# Side-chain swaps in a minibinder against the CFAP65 MSP domain

The target is the MSP domain of cilia- and flagella-associated protein 65 (CFAP65) from Chlamydomonas reinhardtii. The site spans several β-strands and their neighboring loops, mixing hydrophobic, polar and charged side chains.

Target sequence: FLHSNPEFGPKVELSSRAVAFPPCRPGERVHQTLLIANSGDTPVAFSFGAAGAALGPLFSAKPAAGVVPPQGHVLVALRFAPTDTRPAAANALVTFNGVASNAVSVSLRGAAHTPRLTTDLP

Starting binder, 70 residues: MIERHRLNIPESEAKLLRGGKTVTFYLDDDVPVEIKASDAEGIPPSIVPEGVYELRRERDSRTATLELLQ

Here is the predicted structure of the unmutated complex.
């Protein structure tokens, strides 16, 4: 209704704004998905900016930009590829239709662990 | 060249798969991987759950197989 928080951007929803990756080992790659839904009647372009540069070196999004069809959705594969066992975090800023004022921040978190001494390669 | 990835499929995706939809992922390259419920080994399509899967695919293939890990 017109008297509340007017959204000047399109009607989009994300499946989460906080993404935690499954446990993995350094050198492995694990993926989580982010669903971007469009409940509006027009296509919505989304972008993680600069081909995903804001995600930092350990995280990536594929696709890093695309178009969500009207009344449809897109699944973005978020990847965590750790090189050591330090906890990792990034805040991805997702923009819609090139308009930064309606951008949404998605926090990404993950940590790699070495297996216990009795654990071998998978 | 079979590549292996660990993929968390949340309930929103699993629901689409159980409903007969194809779910598309972009992993390490720009070739999409198109997943159907029937790609989940040993699981009837109508009950494919959310969870962590091992996704196996040949490089540049649009198809893959999935094994539920957890």
């Amino acid at each position: 209704f017109l008297h509340s928080n007017p959204e000047f951007g399109p009607k989009v929803e994300l499946s989460s704004r906080a993404v935690a990756f499954p446990p993995c080992r350094p050198g492995e790659r694990v993926h989580q998905t982010l669903l971007i839904a469009n409940s509006g009647d027009t296509p919505v372009a989304f972008s993680f900016g600069a081909a995903g540069a804001a995600l930092g070196p350990l995280f990536s999004a594929k696709p890093a930009a695309g178009v969500v069809p009207p009344q449809g959705h897109v699944l973005v594969a978020l990847r965590f590829a750790p090189t050591d066992t330090r906890p990792a975090a990034a805040n991805a800023l997702v923009t819609f239709n090139g308009v930064a004022s309606n951008a949404v921040s998605v926090s990404l978190r993950g940590a790699a662990h070495t297996p216990r001494l009795t654990t071998d390669l998978p | 060249m079979i590549e292996r990835h660990r993929l968390n499929i949340p309930e929103s995706e699993a629901k689409l798969l159980r409903g007969g939809k194809t779910v598309t992922f972009y992993l390490d390259d720009d070739v999409p991987v198109e997943i159907k419920a029937s790609d989940a080994e040993g699981i009837p399509p109508s009950i494919v759950p959310e969870g962590v899967y091992e996704l196996r695919r040949e490089r540049d293939s649009r198809t893959a197989t999935l094994e539920l890990l957890q």

All structures and binding outcomes here come from computational prediction, not measurement.

The binder's first strand makes backbone hydrogen bonds with target His31. Its helix and second strand lie against target Thr33 and Leu75, and an acidic loop faces target Arg29, Lys62 and Arg79. Each mutant is built on and compared with the template, the top-ranked binder so far, and its swaps carry forward only if it ranks higher.

## Threonine 24 to leucine

Binder Thr24, on the second strand, only grazes target Leu75. The leucine mutant ranks lower. It has no reliable pose, and so marginal an original contact does little to explain the loss.

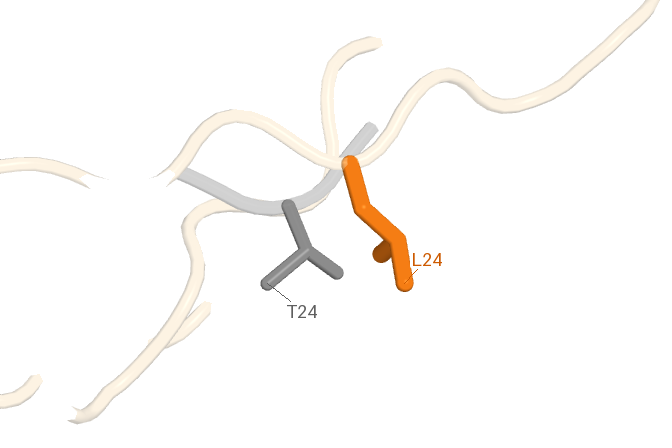
Threonine 24 to leucine, with the old side chain gray and the new one orange; target residues, blue in these close-ups, are too distant to appear here. The close-ups each come from a single predicted structure, whose polar contacts are dashed; the text goes by what most predictions agree on, which may be fewer bonds.

## Arginine 6 to asparagine

On the first strand, binder Arg6 forms a salt bridge with target Glu28, rests on target Val30 and pairs its backbone with target His31. Asparagine is predicted to be damaging. The binder cannot be placed with confidence; perhaps this short polar side chain covers the valine poorly.

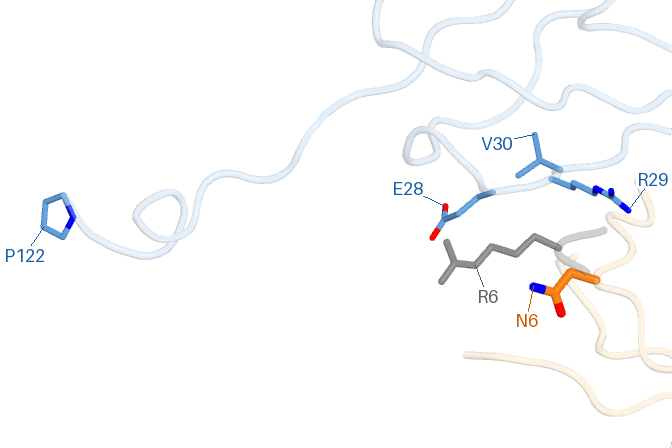
Arginine 6 to asparagine, beside target Glu28, Arg29 and Val30.

## Arginine 6 to phenylalanine

An aromatic ring replaces the same arginine, removing the charge that meets target Glu28. The swap is predicted to be tolerated, and the template stays. Phe6 lies against target Glu28 and Val30 and adds a backbone bond to target Arg29. Binder Glu3 and Arg4 gain salt bridges, while binder Phe25 loses target Thr33, so gains and losses may cancel.

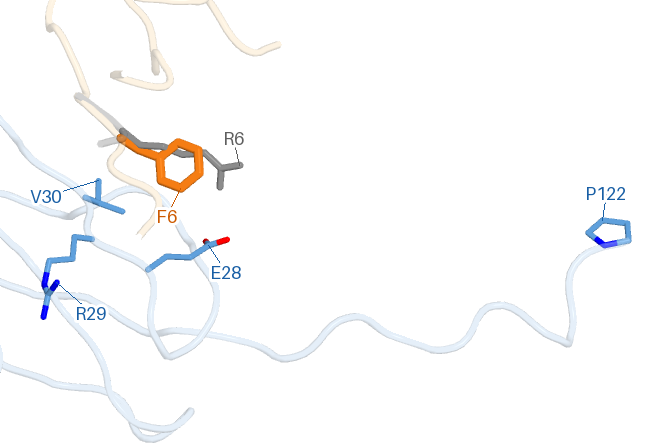
Arginine 6 to phenylalanine, beside target Glu28, Arg29 and Val30.

## Histidine 5 to tyrosine, leucine 27 to phenylalanine, glutamate 58 to aspartate

Target His31 is brushed by the binder's first-strand His5 and covered by its loop residue Leu27; binder Glu58, on the fourth strand, has no lasting contact. The mutant ranks about level with the template and is not kept. Its pose differs, with Phe27 just reaching target Leu121 and neither other new residue engaged. Similar ranks can evidently conceal different modelled arrangements.

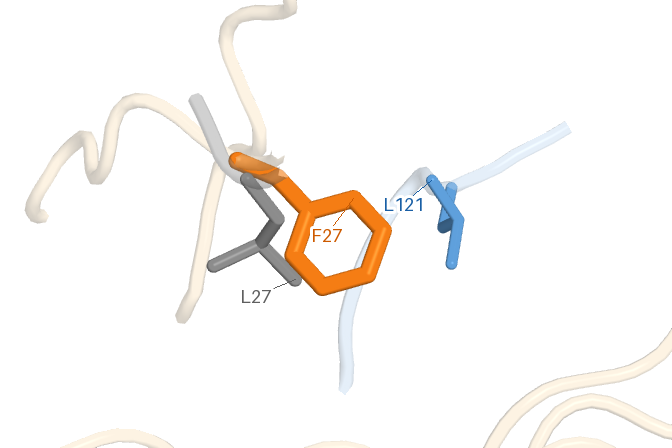
Leucine 27 to phenylalanine near target Leu121, with the old binder overlaid on the new pose.

## Serine 12 to glutamate, lysine 15 to glutamate, leucine 16 to alanine

Of these binder helix residues, only Leu16 reaches the target, lightly, at His73. Together the swaps rank lower, leaving no dependable pose. Direct contacts explain little, though the added negative charge or the lost leucine bulk might unsettle the helix.

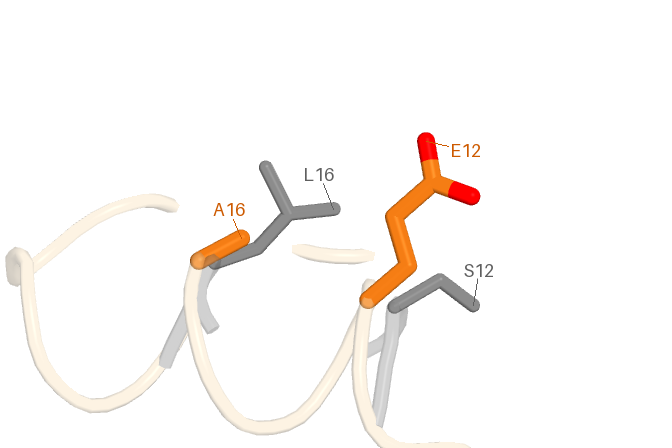
Leucine 16 to alanine and serine 12 to glutamate, with the old binder overlaid on the new pose and no target residue in range.

## Histidine 5 to asparagine, leucine 7 to glutamine, asparagine 8 to glutamine

All three first-strand residues meet target His31: His5 faintly, Leu7 by packing and Asn8 through its backbone. Binder Asn8 also sits against target Pro22 and hydrogen-bonds to target Gln32. The combination is predicted to be damaging. Its placement is uncertain, possibly because strand pairing suffers, but no single swap can be blamed.

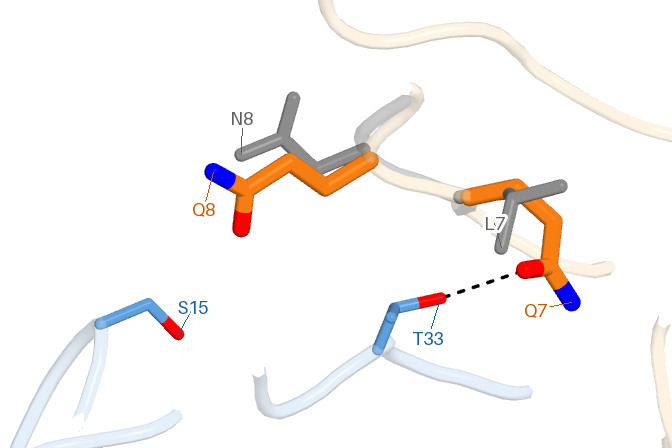
Asparagine 8 to glutamine and leucine 7 to glutamine near target Ser15 and Thr33, with the old binder overlaid on the new pose.

## Glutamate 13 to leucine, tyrosine 26 to glutamate, leucine 27 to glutamine

From the helix, binder Glu13 hydrogen-bonds to target Thr33 and touches target Leu75. Binder loop residues Tyr26 and Leu27 lean on target Lys62 and His31, respectively. This mutant ranks lower. No convincing complex emerges, plausibly because a hydrogen-bonding group and two packing side chains go at once.

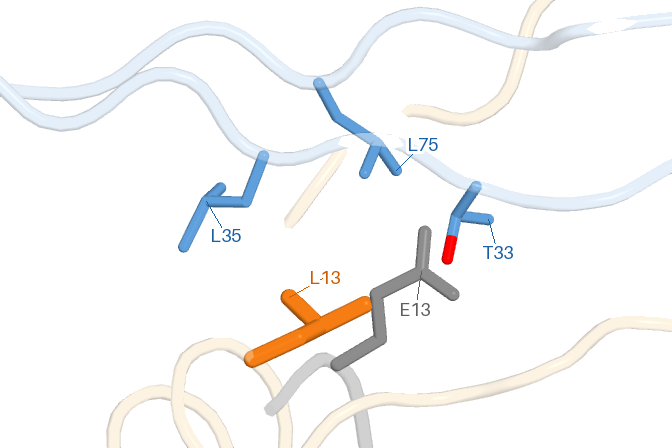
Glutamate 13 to leucine, with target Thr33, Leu35 and Leu75.

## Phenylalanine 25 to glutamine

Binder Phe25 projects from the second strand onto target Thr33. With glutamine there, the design ranks lower and has no settled pose. The ring probably supplies a broad nonpolar surface that a flexible amide cannot.

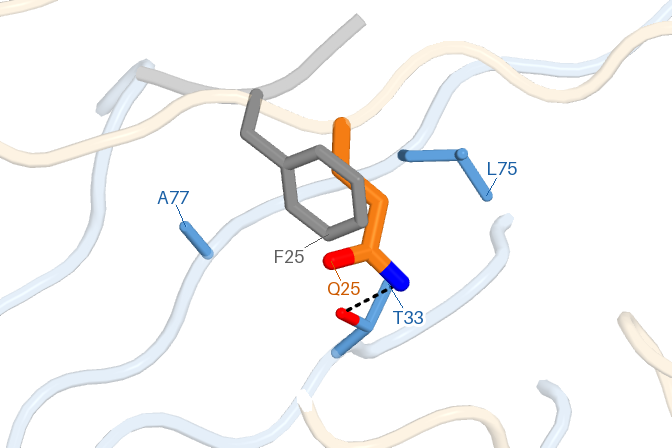
Phenylalanine 25 to glutamine, with target Thr33, Leu75 and Ala77.

## Glutamate 13 to leucine, leucine 27 to aspartate, aspartate 28 to lysine

Binder Glu13 contacts target Thr33 and Leu75, binder Leu27 covers target His31, and binder Asp28 forms salt bridges with target Arg29 and Arg79. The set is predicted to be damaging, with the pose unresolved. A lysine facing two arginines should be repelled, although the other swaps may contribute.

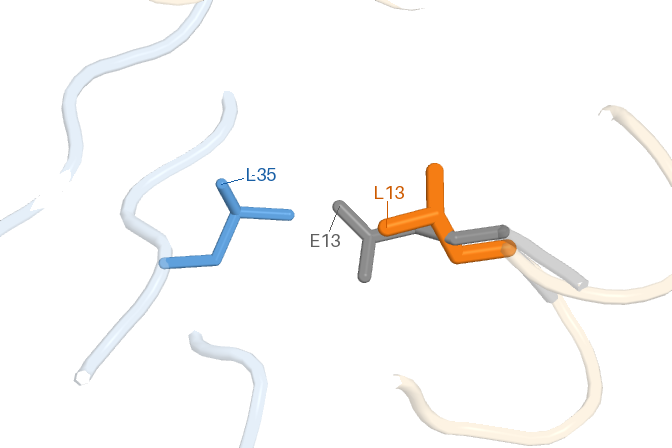
Glutamate 13 to leucine near target Leu35, with the old binder overlaid on the new pose.

## Leucine 27 to asparagine

Here binder Leu27, which rests against target His31, changes alone. Asparagine ranks lower. There is no trustworthy pose to inspect, but since the two side chains are similarly branched, lost hydrophobicity is a likely cause.

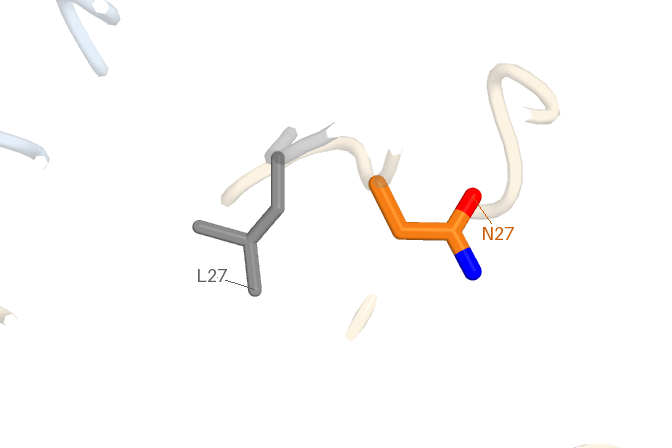
Leucine 27 to asparagine, with the old binder overlaid on the new pose and no target residue in range.

## Histidine 5 to glutamine, leucine 7 to threonine, proline 10 to threonine

Binder His5 and Leu7 lie by target His31, while binder Pro10, in the following loop, skims target Thr33. The mutant ranks lower and docks ambiguously. Reduced packing on the histidine or a looser loop could be responsible.

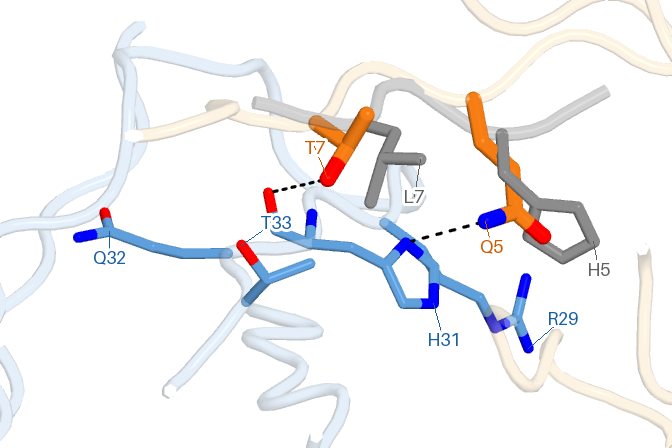
Leucine 7 to threonine and histidine 5 to glutamine, with target Arg29, His31, Gln32 and Thr33.

## Tyrosine 26 to tryptophan

The ring of binder Tyr26 lies against target Lys62. Enlarging it to tryptophan is predicted to be damaging. No clear pose results, and the loss suggests that ring size or the hydroxyl matters beyond aromaticity.

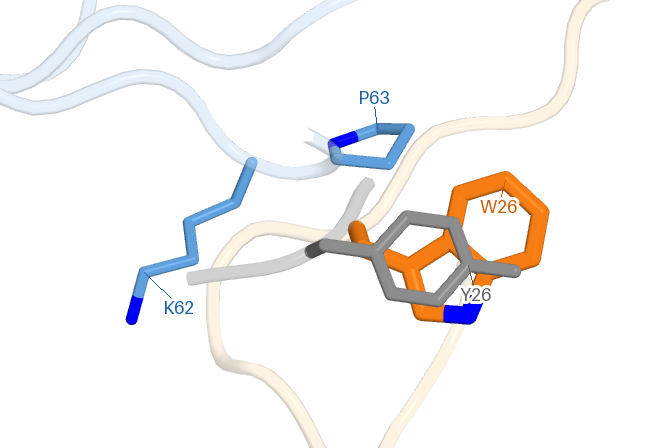
Tyrosine 26 to tryptophan, with target Lys62 and Pro63.

## Arginine 6 to lysine

This swap keeps the positive charge of binder Arg6, which contacts target Glu28, Val30 and His31. The mutant ranks far higher and becomes the template. Lys6 retains the valine packing and backbone pairing but trades the salt bridge for a hydrogen bond to the backbone of target Pro23. Its compact tip may fit better, though the contacts hardly account for so large a gain.

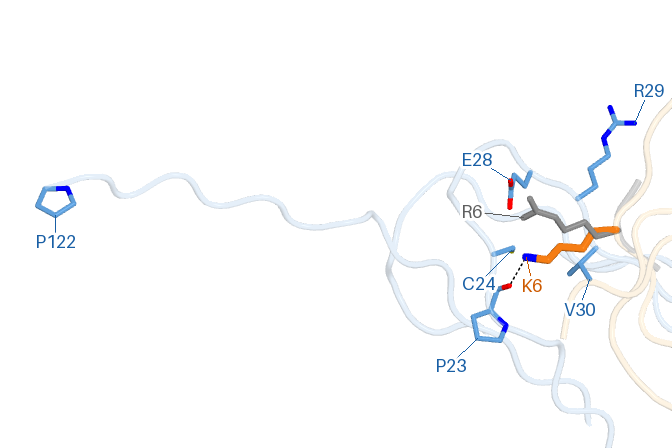
Arginine 6 to lysine, with target Pro23, Cys24, Glu28 and Val30.

## Threonine 24 to serine

Binder Thr24, at the fringe of target Leu75, loses a methyl group. The swap is predicted to be advantageous, and Ser24 joins Lys6 in the template. Serine makes the same glancing contact, leaving the gain unexplained, but the leucine result also fits a preference for something small and polar.

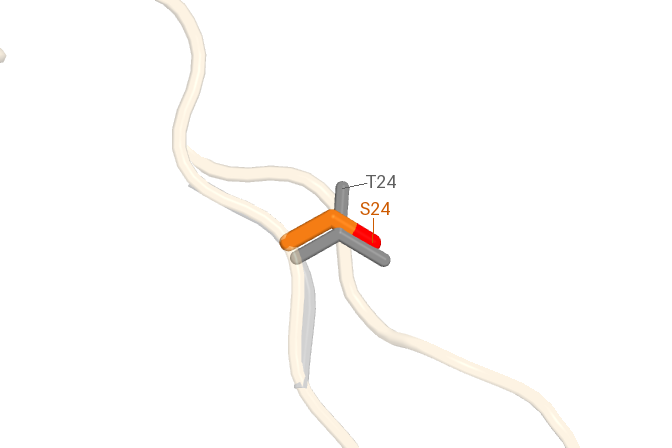
Threonine 24 to serine, with no target residue near enough to draw.

## Lysine 6 to methionine

In the current template, binder Lys6 forms a salt bridge with target Glu28 while still meeting target Val30 and His31. Methionine ranks far lower and yields no credible pose. Its similar length points to the missing amine. Charge cannot be everything, however, since phenylalanine matched arginine, perhaps through compensating contacts.

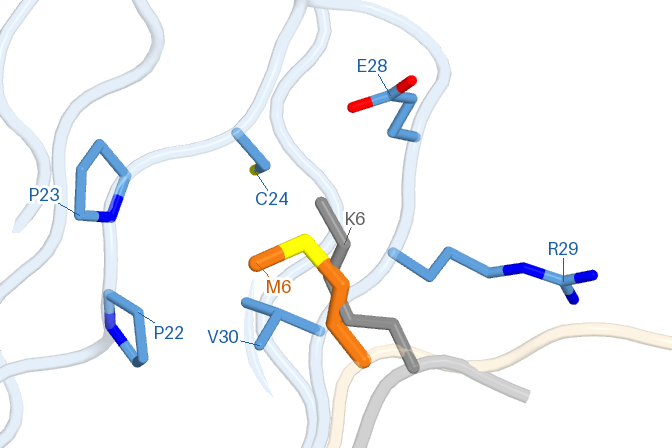
Lysine 6 to methionine, with target Pro22, Pro23, Glu28 and Val30.

## Lysine 6 to arginine

Binder Lys6, against target Glu28, Val30 and His31, reverts to arginine with binder Ser24 now present. The reversion ranks lower. Arg6 makes the same contacts, and binder Glu13 and Leu16 even gain contacts with target Leu35, so the interface does not explain the preference for lysine.

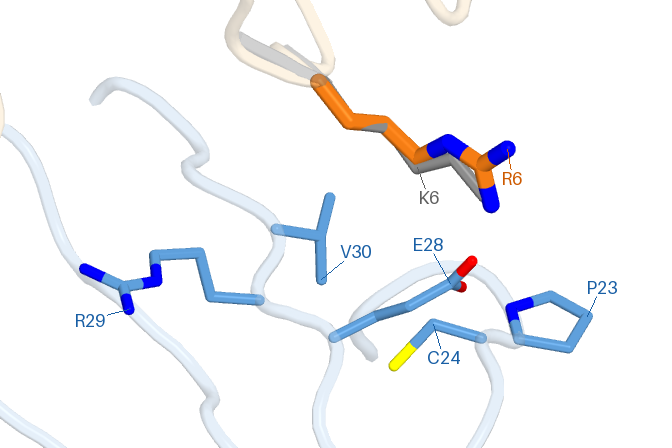
Lysine 6 to arginine, with target Pro23, Glu28 and Val30.

## Proline 10 to tryptophan, phenylalanine 25 to valine, valine 52 to leucine

In this template, binder Pro10 touches target Gln32, binder Phe25 spans target Thr33 and Leu75, and the binder's fourth-strand Val52 meets target Pro22. The mutant ranks lower. Trp10 spreads over target Ser15, Ser16, Val19 and Gln32, Leu52 keeps the proline contact, and binder Asn8 gains backbone hydrogen bonds. However, Val25 reaches only target Leu75, and binder Asp28 loses a hydrogen bond to target His31. Those losses may outweigh the added surface.

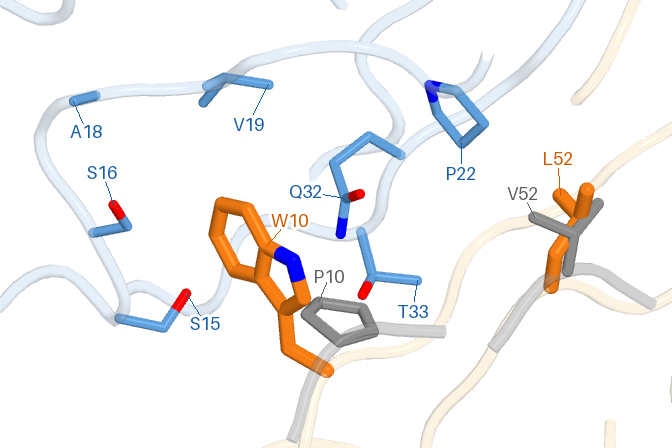
Proline 10 to tryptophan and valine 52 to leucine, with target Ser15, Ser16, Val19, Pro22 and Gln32.

## Aspartate 28 to tryptophan

Binder Asp28 bridges target Arg29 and Arg79, hydrogen-bonds to target His31 and makes a backbone hydrogen bond to target Lys62. Tryptophan is predicted to be severely damaging. The binder has no well-defined position, probably because a bulky neutral ring cannot replace a small carboxylate between two arginines.

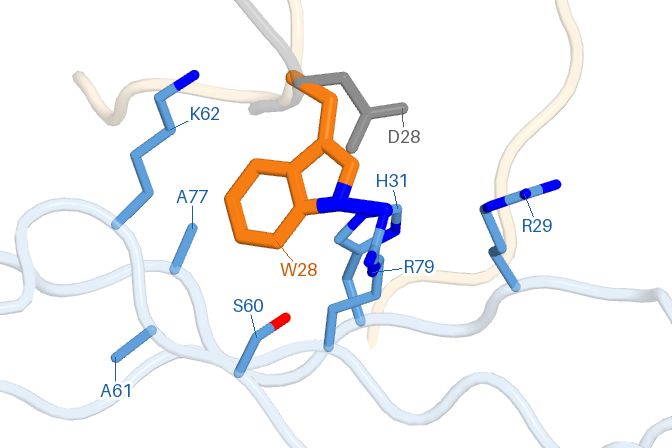
Aspartate 28 to tryptophan, with target Arg29, His31, Lys62 and Arg79.

## Lysine 6 to arginine, valine 23 to leucine, serine 61 to threonine

Binder Lys6 pairs with target Glu28, the binder's second-strand Val23 sits on target Leu75, and its loop residue Ser61 has no persistent contact. The mutant ranks higher, and all three swaps are kept. Arg6 holds target Val30 and His31 without the salt bridge, Leu23 stays on target Leu75, and Thr61 remains unengaged. Binder Glu13 gains a hydrogen bond to the backbone of target Leu35. Since arginine alone ranks lower, fuller packing by Leu23 is a plausible explanation, but no mutant isolates it.

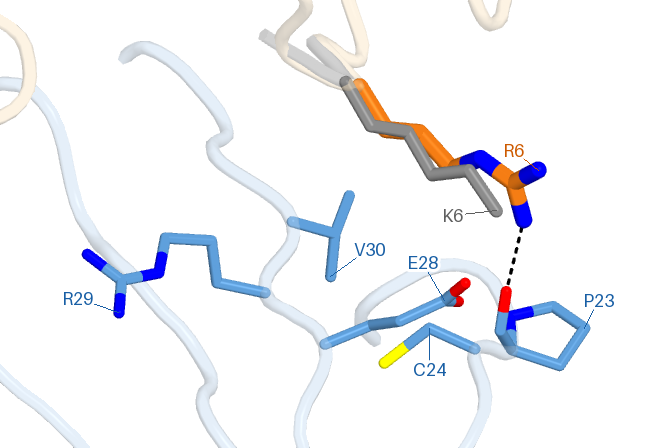
Lysine 6 to arginine, with target Pro23, Glu28, Arg29 and Val30.

## The resulting binder and what the target wants

That last mutant is the best overall, ranking far higher than the start, with a moderately confident predicted interface. Its net swaps are valine 23 to leucine, threonine 24 to serine and serine 61 to threonine; position 6 is arginine again.

Final binder: MIERHRLNIPESEAKLLRGGKTLSFYLDDDVPVEIKASDAEGIPPSIVPEGVYELRRERDTRTATLELLQ

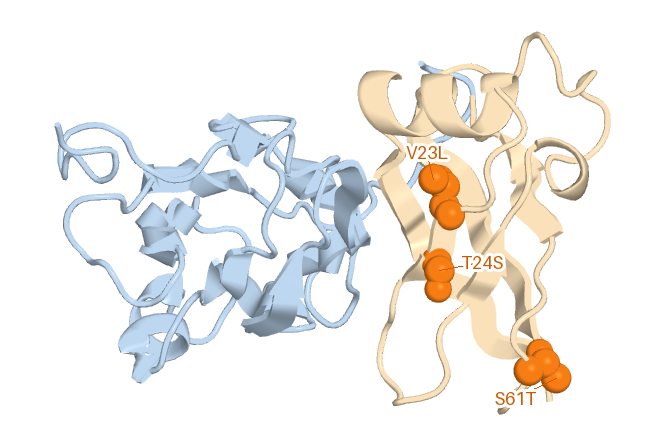
The final complex, with the target pale blue, the binder pale orange and the side chains that differ from the start as orange spheres.

The predictions favor a binder strand paired with target His31 through positions 6 and 8, with Leu7 packing alongside and binder Asn8 and Val52 against target Pro22. At binder position 6, lysine does best among single swaps, arginine serves in the best combination, and phenylalanine can stand in for arginine. Asparagine and methionine are disfavored.

Over target Thr33 and Leu75, the favored binder offers hydrogen-bonding Glu13, aliphatic Leu23 and aromatic Phe25, with a small serine at 24. Its loop presents Tyr26 and Asp30 to target Lys62, hydrophobic Leu27 to target His31, and acidic Asp28 to target Arg29 and Arg79. The predictions argue against leucine at binder position 24, polar amides at 25 or 27, and tryptophan at 26 or, especially, 28.